Refining an antibody against a HotDog ACOT-type domain

The starting design is an antibody Fv that lies across a helix and a neighboring strand of its target, a HotDog ACOT-type domain-containing protein from Bacteroidota. All structures, and all effects on binding, are computed rather than measured.

The target: MEGRTSAGSLAVSTEVVLPNDTNALGNLMGGRLLHWMDVNTAIAAHRHCRTIVVTAAVNNVSFGSPIKLASIVTLESKVSRAFTTSMEVSLDVYIED

The starting design: VH: EVQLVESGGGLVQPGGSLRLSCAASGFTLSSYWMSWVRQAPGKGLEWVSVIFKSGLIRYADSVKGRFTISRHNSKNTLYLQMNSLRAEDTAVYYCARDDYGFDVWGQGTTVTVSS VL: DIVMTQSPSFLSASVGDRVTITCRASQGKFNEVAWYQQKPGKAPKLLIYATDKLQSGVPSRFSGSGSGTEFTLTISSLQPEDFATYYCQQKDVNGFATFGQGTKLEIK

Modelled complex:
């Protein structure tokens, strides 16, 4: 696992916040965002291992404000370190209004 | 019928270890986020840990480094390995299916950490 | 890091009353809450998820709303079976969850 480049595990997802993704205030539901992050990081881990995903650690993210309807959310993840039975995945999230 | 059943609770001395199990039926455990939530006697609910569908794991600060969440997909079972137990870990431990909220709960298993 | 503070901690009300329980998050960034009912000796029961969505099988007298850091659970006409402790719960964008300290609702 040591020595594989992060480019080989790169996963990029782009989502548009649609009405069904929002609560009554027009803000992206946290559960929806978590699902998108879960899938994106799983893809990066899979590309690295090419097998069943093992335990992964992912960095925390934070946002300055709620994510609104019609925003474009880009999720970018890659394996940053790998160990025998675990890995670290780096995730970046970009918001475009 | 969707059901979660916890087991493995008991009396243990401080510094000891215990492994909790949560058997799921009526759904595939790995298709959902799964959490452990605990409740000390007479106290409120405290989230302990989650394992995501992807295998991503998070821990509450109070248990990080001491507790390990895991699952065995072919047994459809969730686990919580608890090491270096302290008196403040005394609680009823629930496993819960986690989606937008905890929509399925087990009955709980009691862990008592006492001399 | 998020702290959820419920208000009031204790509430006494009569059957038929409209009851409101408030939950305040310490941070106002990307928040949504779930609400749970717990009766003595039982596991919690999900009432509301994603701030304002009613869980299947939950009576329509229960509703949720929220704005910024403040979220409410409302029971429009209190029934005798609604005697319980109520918890709000927030999950942040990184999957960490936090419960409020609880609100014990007693029937007068």

Binder residues are marked HC for heavy chain or LC for light chain, and numbering is sequential along each chain. HC Trp33 and Phe52 pack on the target's helix around Asp38, while HC Leu56 and Arg58 reach the strand near Val58. HC Tyr100 and LC Phe30 and Glu32 gather at the start of the helix, and LC Val93 and Asn94 meet the target loop around Val61.

1. The binder is altered by mutating LC asparagine 31 to aspartate, at a CDR-L1 position with no steady target contact. Its predicted grip stays about the same. The aspartate finds no partner either, although LC Ser67 now packs on the target's Leu25. The starting design remains the best so far.

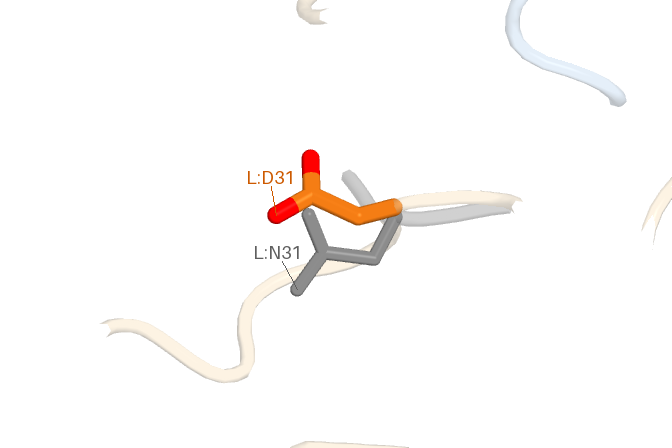
LC asparagine 31 to aspartate, with no target residue near enough to draw; close-ups show the old side chain in gray, the new one in orange and target residues in blue. Here and below, any dashes link polar atoms that lie close in one sampled model; a bond that most other predictions lack is treated as absent in the text.

2. LC glycine 28 to histidine comes together with LC lysine 29 to phenylalanine. The glycine has no steady contact, and the lysine packs on the target's Gly64. The pair yields a tighter predicted binder, and both mutations are carried forward. Neither new residue touches the target steadily. LC Phe30 gains packing on the target's Leu34, but HC Ser54 and Arg58 each lose a hydrogen bond, and LC Glu32 leaves the target's Met29. These contacts do not clearly explain the gain.

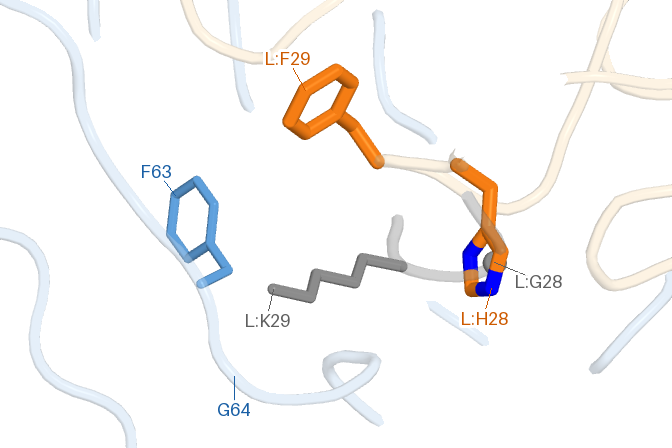
LC glycine 28 to histidine and lysine 29 to phenylalanine, with target Phe63 and Gly64.

3. This design combines HC leucine 56 to proline with LC glycine 95 to valine. The leucine packs on Ala56 of the target's strand, and the glycine grazes its Leu34. Modelled in complex, the variant seems a far weaker binder than the best design so far, with no reliable placement. Proline restricts the backbone and valine adds bulk where there was no side chain, so either could distort its loop. Design 2 stays.

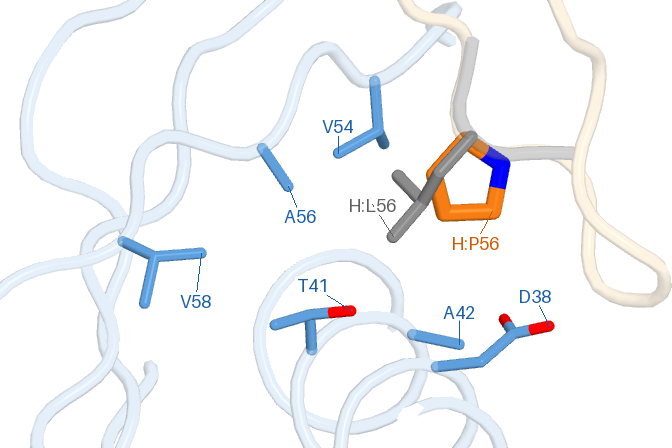
HC leucine 56 to proline, with target Asp38, Ala56 and Val58.

4. Two mutations alter the light chain: LC aspartate 52 to tyrosine and LC asparagine 94 to tyrosine. The aspartate rests on the target's Ala24, and the asparagine brushes its Val58 through Val61. The predicted grip loosens, and the pair is dropped. The pose is too uncertain to read new contacts from, but one or both rings may be too large for these spots.

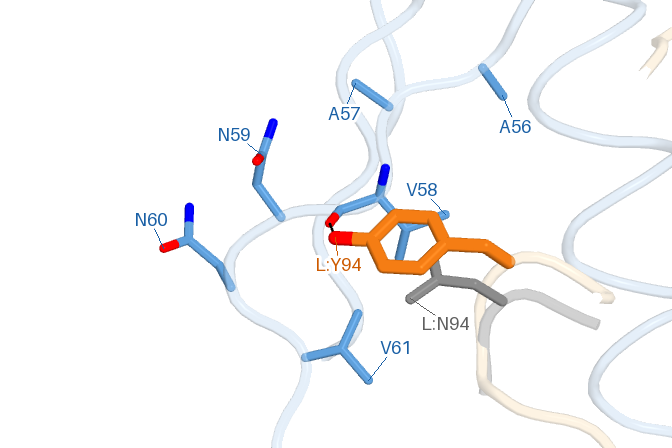
LC asparagine 94 to tyrosine, with the target stretch from Ala56 to Val61.

5. HC leucine 56 to glutamate is paired with LC aspartate 52 to serine, replacing residues that pack on the target's Ala56 and Ala24, respectively. This yields a far looser predicted binder than design 2, without a dependable pose. Glutamate would bring negative charge to a largely nonpolar patch near the target's own Asp38. That is a plausible cause, though the serine may contribute.

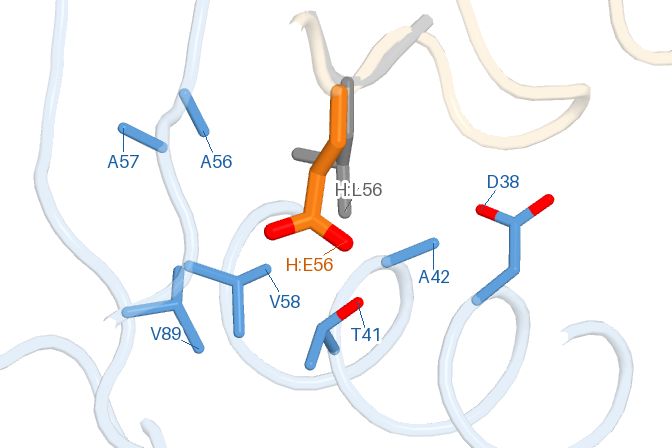
HC leucine 56 to glutamate, overlaid on the earlier pose, with target Asp38, Ala56 and Val58.

6. Next come LC phenylalanine 30 to tyrosine and LC asparagine 94 to methionine. The phenylalanine lies on Gly30, Leu33 and Leu34 of the target's helix, and the asparagine lightly touches its Val58 through Val61. The modelled variant appears to bind more weakly than design 2, and its position is uncertain. A hydroxyl may sit poorly among those leucines. Alternatively, LC position 94 may prefer a small polar residue, which would also fit design 4.

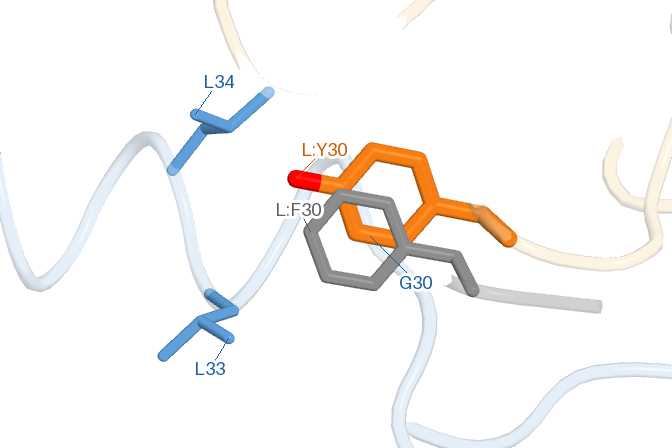
LC phenylalanine 30 to tyrosine, with target Gly30, Leu33 and Leu34.

7. The binder is altered by LC lysine 91 to tyrosine alone. The lysine, in CDR-L3, packs on the target's Leu34. The predicted grip becomes much looser, with no convincing pose, and the mutation is discarded. Lysine offers a slender, flexible hydrocarbon stem with a charged tip, and a rigid ring probably cannot fill the same role.

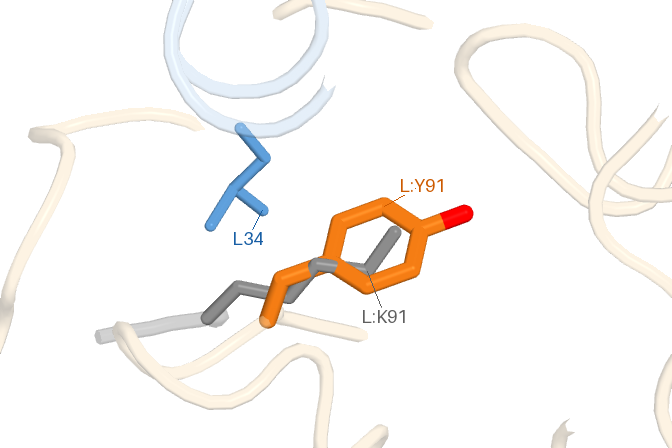
LC lysine 91 to tyrosine, with target Leu34.

8. HC tyrosine 100 to aspartate changes a CDR-H3 residue that covers the target's Met29 and Gly31. It yields a far looser predicted binder than design 2, and the complex does not settle into a clear arrangement. A target glycine leaves a flat surface for a ring to lie on, which a short, charged side chain is unlikely to cover.

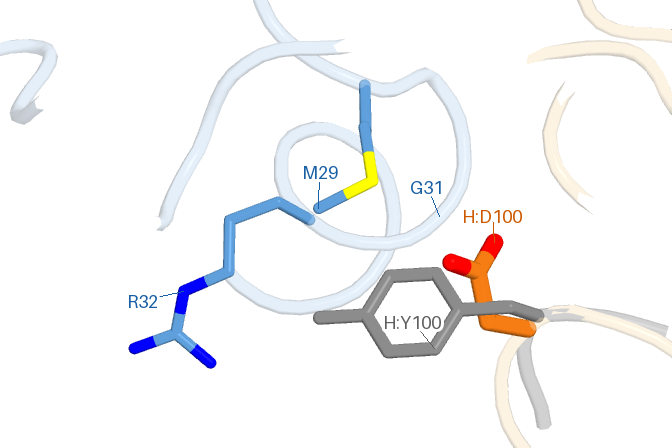
HC tyrosine 100 to aspartate, overlaid on the earlier pose, with target Met29, Gly31 and Arg32.

9. Here HC serine 54 to aspartate joins LC asparagine 31 to valine. The serine hydrogen-bonds to the target's Asp38 and packs on its Ala42, while the asparagine, in the best design so far, rests on its Leu25. In the model, this variant seems a much weaker binder and has no trustworthy pose, so it is set aside. Repulsion between the new aspartate and the target's Asp38 is a likely reason, but the valine cannot be ruled out.

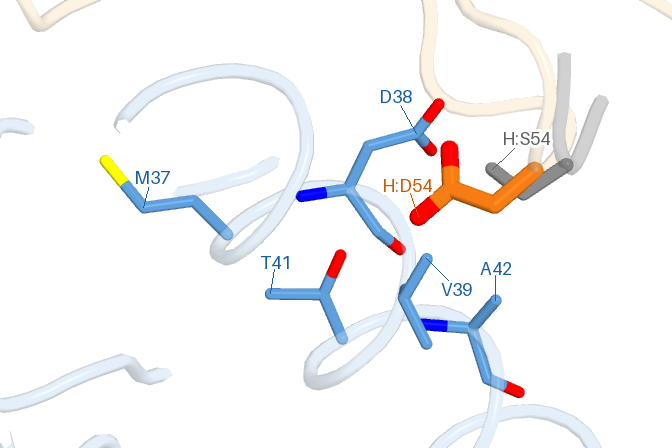
HC serine 54 to aspartate, overlaid on the earlier pose, with target Asp38, Val39 and Ala42.

10. The mutation HC aspartate 99 to glutamate lengthens a CDR-H3 side chain that has no steady target contact. The predicted grip is essentially unchanged, and design 2 stays. The glutamate just grazes the target's Gly31, while HC Ile57 loses its packing on the target's Thr55. Keeping the same charge at the fringe of the interface apparently changes little.

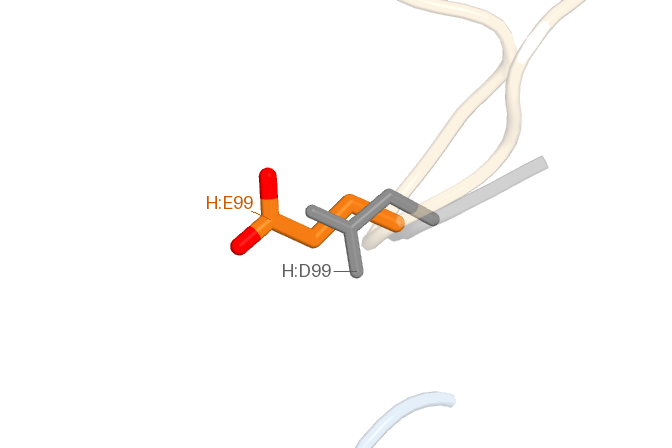
HC aspartate 99 to glutamate, with no target residue near enough to draw.

11. HC tyrosine 100 to lysine is applied with LC lysine 91 to isoleucine. The old residues pack on the target's Met29 and Gly31, and on its Leu34, respectively. The result is a far looser predicted binder than design 2, with no firm placement. Either mutation could be responsible. Alongside designs 7 and 8, this suggests that charge is a poor substitute for the HC ring, and that hydrophobicity alone does not replace the LC lysine.

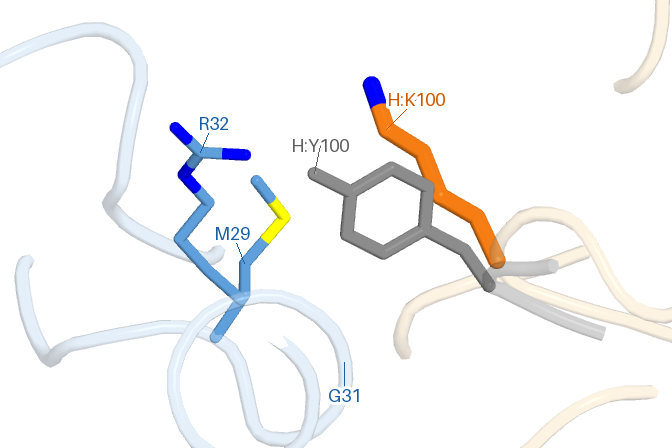
HC tyrosine 100 to lysine, overlaid on the earlier pose, with target Met29, Gly31 and Arg32.

12. This design carries HC isoleucine 57 to histidine and LC glutamate 32 to alanine. The isoleucine packs on the target's Thr55 and forms a backbone-to-backbone hydrogen bond with its Ala56. The glutamate hydrogen-bonds to the target's Asn23 and Gly30 backbone. The modelled variant looks far weaker than design 2, and its pose is unresolved. Alanine cannot make those side-chain bonds, and histidine may fit the strand less well than a branched aliphatic residue.

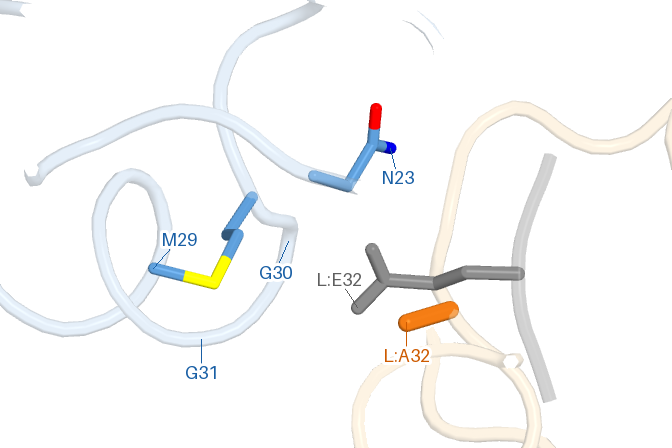
LC glutamate 32 to alanine, overlaid on the earlier pose, with target Asn23, Met29, Gly30 and Gly31.

13. The binder is altered by HC serine 54 to lysine and LC asparagine 31 to aspartate. The serine contacts the target's Asp38 and Ala42, and the asparagine its Leu25. The predicted grip tightens, making this the best design so far, and both mutations are kept. The lysine packs along the target's Asp38, Val39 and Ala42, and bonds to Asp38 through its backbone. The aspartate keeps the Leu25 contact and adds a hydrogen bond to the target's Asn27.

The pose also shifts. HC Trp33 gains packing on the target's Gly31, HC Phe52 on its Leu34, and the HC Gly55 backbone bonds to its Asp38. HC Trp33 and Lys53 each lose a hydrogen bond, and HC Tyr100 leaves the target's Met29. Positive charge near Asp38 may help, consistent with design 9. Still, the aspartate's neutral showing in design 1 came in a different background, so the lysine cannot take sole credit.

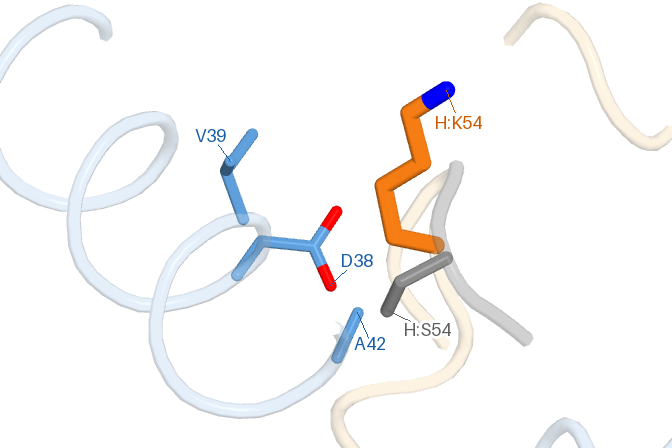
HC serine 54 to lysine, with target Asp38, Val39 and Ala42.

14. HC leucine 56 to lysine replaces a residue that now packs on the target's Met37, Asp38 and Val58 and bonds to Asp38 through its backbone. It yields a far looser predicted binder than design 13, with no credible pose. Even with an acid nearby, this site seems to need nonpolar packing between helix and strand, a reading that also fits the proline and glutamate variants.

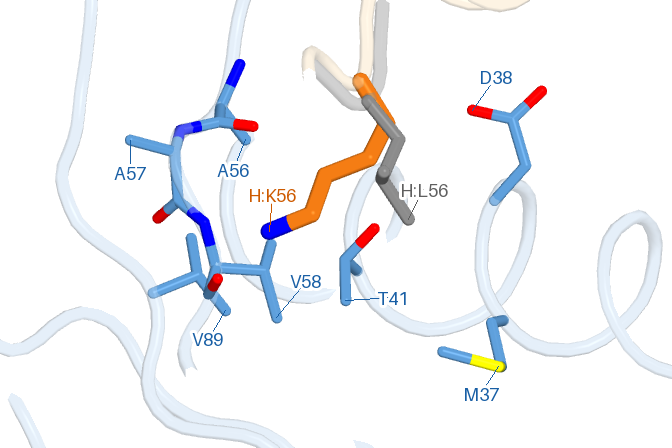
HC leucine 56 to lysine, overlaid on the earlier pose, with target Met37, Asp38 and Val58.

15. LC aspartate 92 to arginine reverses the charge of a CDR-L3 residue that only skims the target's Leu34. Modelled with the target, the variant appears much weaker and cannot be placed with confidence, so design 13 stays. So slight a contact does not explain the loss. The aspartate may help shape its own loop.

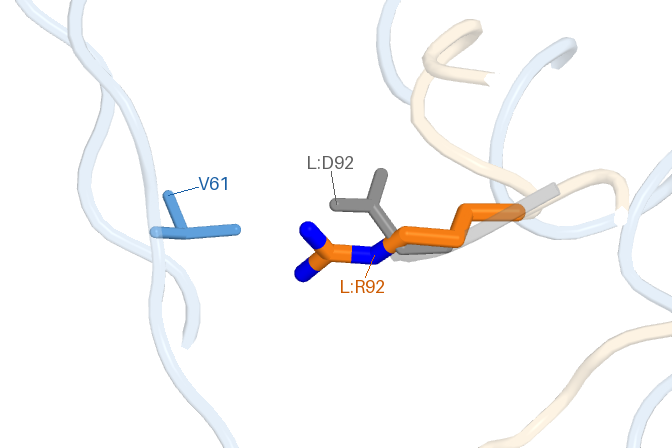
LC aspartate 92 to arginine, with target Val61.

16. The mutations are HC isoleucine 57 to tyrosine and LC aspartate 31 to arginine. The isoleucine lies against the target's Thr55 and pairs with its Ala56 backbone, while the aspartate contacts its Leu25 and Asn27. The predicted grip is far looser than that of design 13, and no clear pose emerges. As in design 12, a ring may disturb the strand pairing, but the long, oppositely charged arginine could also be responsible.

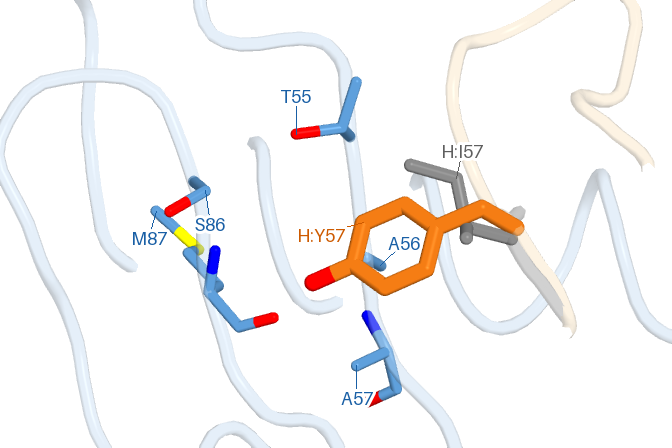
HC isoleucine 57 to tyrosine, overlaid on the earlier pose, with target Thr55, Ala56 and Ala57.

17. HC phenylalanine 52 to leucine shrinks a CDR-H2 side chain that packs on the target's Leu34 and Asp38. It yields a tighter predicted binder than design 13 and is kept. Leucine holds both contacts, while LC Phe30 leaves the target's Leu33, and LC Asp31 and Glu32 lose their bonds to its Asn27 and Gly30. The smaller side chain may let CDR-H2 settle more comfortably on the helix, though the contacts alone do not account for the gain.

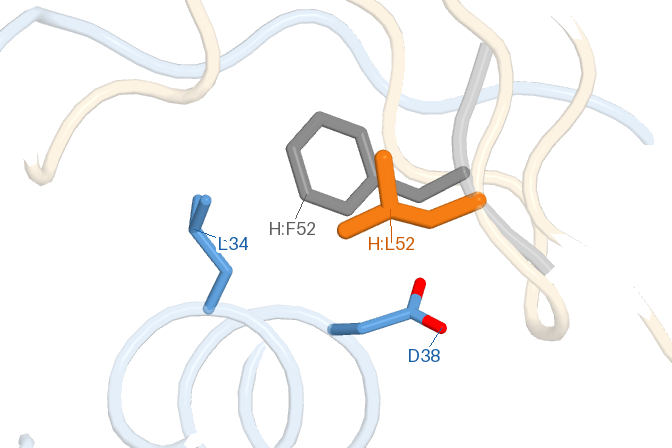
HC phenylalanine 52 to leucine, with target Leu34 and Asp38.

Design 17 is the best overall. It carries HC Leu52 and Lys54 together with LC His28, Phe29 and Asp31. It is predicted to bind far better than the starting design, with moderate confidence in the modelled interface.

The final design: VH: EVQLVESGGGLVQPGGSLRLSCAASGFTLSSYWMSWVRQAPGKGLEWVSVILKKGLIRYADSVKGRFTISRHNSKNTLYLQMNSLRAEDTAVYYCARDDYGFDVWGQGTTVTVSS VL: DIVMTQSPSFLSASVGDRVTITCRASQHFFDEVAWYQQKPGKAPKLLIYATDKLQSGVPSRFSGSGSGTEFTLTISSLQPEDFATYYCQQKDVNGFATFGQGTKLEIK

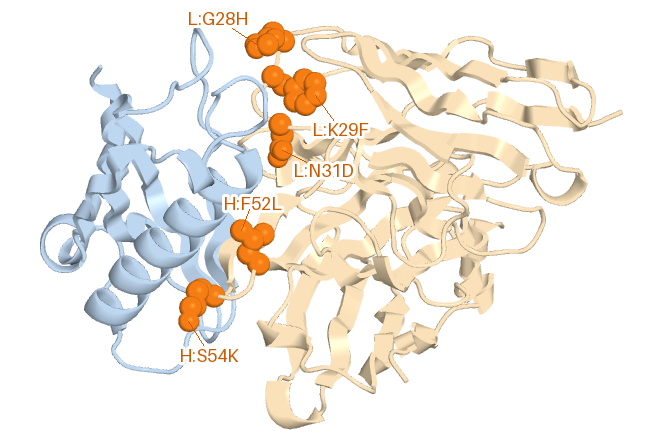
The whole final complex, with the target in pale blue, the binder in pale orange and the side chains that differ from the start as orange spheres.

So what does this target want? The predictions favor an interface carried by CDR-H2, with the backbone of HC residues 53 to 56 hydrogen-bonding to the target's Asp38, and HC Gly55, Ile57 and Arg58 bonding along the backbone of its strand. They favor aliphatic side chains here: leucine at HC 52 against the helix, leucine at HC 56 between helix and strand, and isoleucine at HC 57. Lysine suits HC 54, although it was only tried alongside LC Asp31. Around this core, HC Trp33 covers the target's Gly31 and Leu34, LC Val93 packs on its Leu33 and Phe63, and the small, polar LC Asn94 bonds to its Val61 backbone.

The predictions argue against charge at HC 56. More tentatively, since these mutations came in pairs, they also disfavor proline there, an acid at HC 54, rings at HC 57 and larger residues at LC 94. They favor keeping HC Tyr100, LC Lys91 and LC Asp92 as well: none is a main contact in the final model, yet a single mutation at each sharply weakens predicted binding.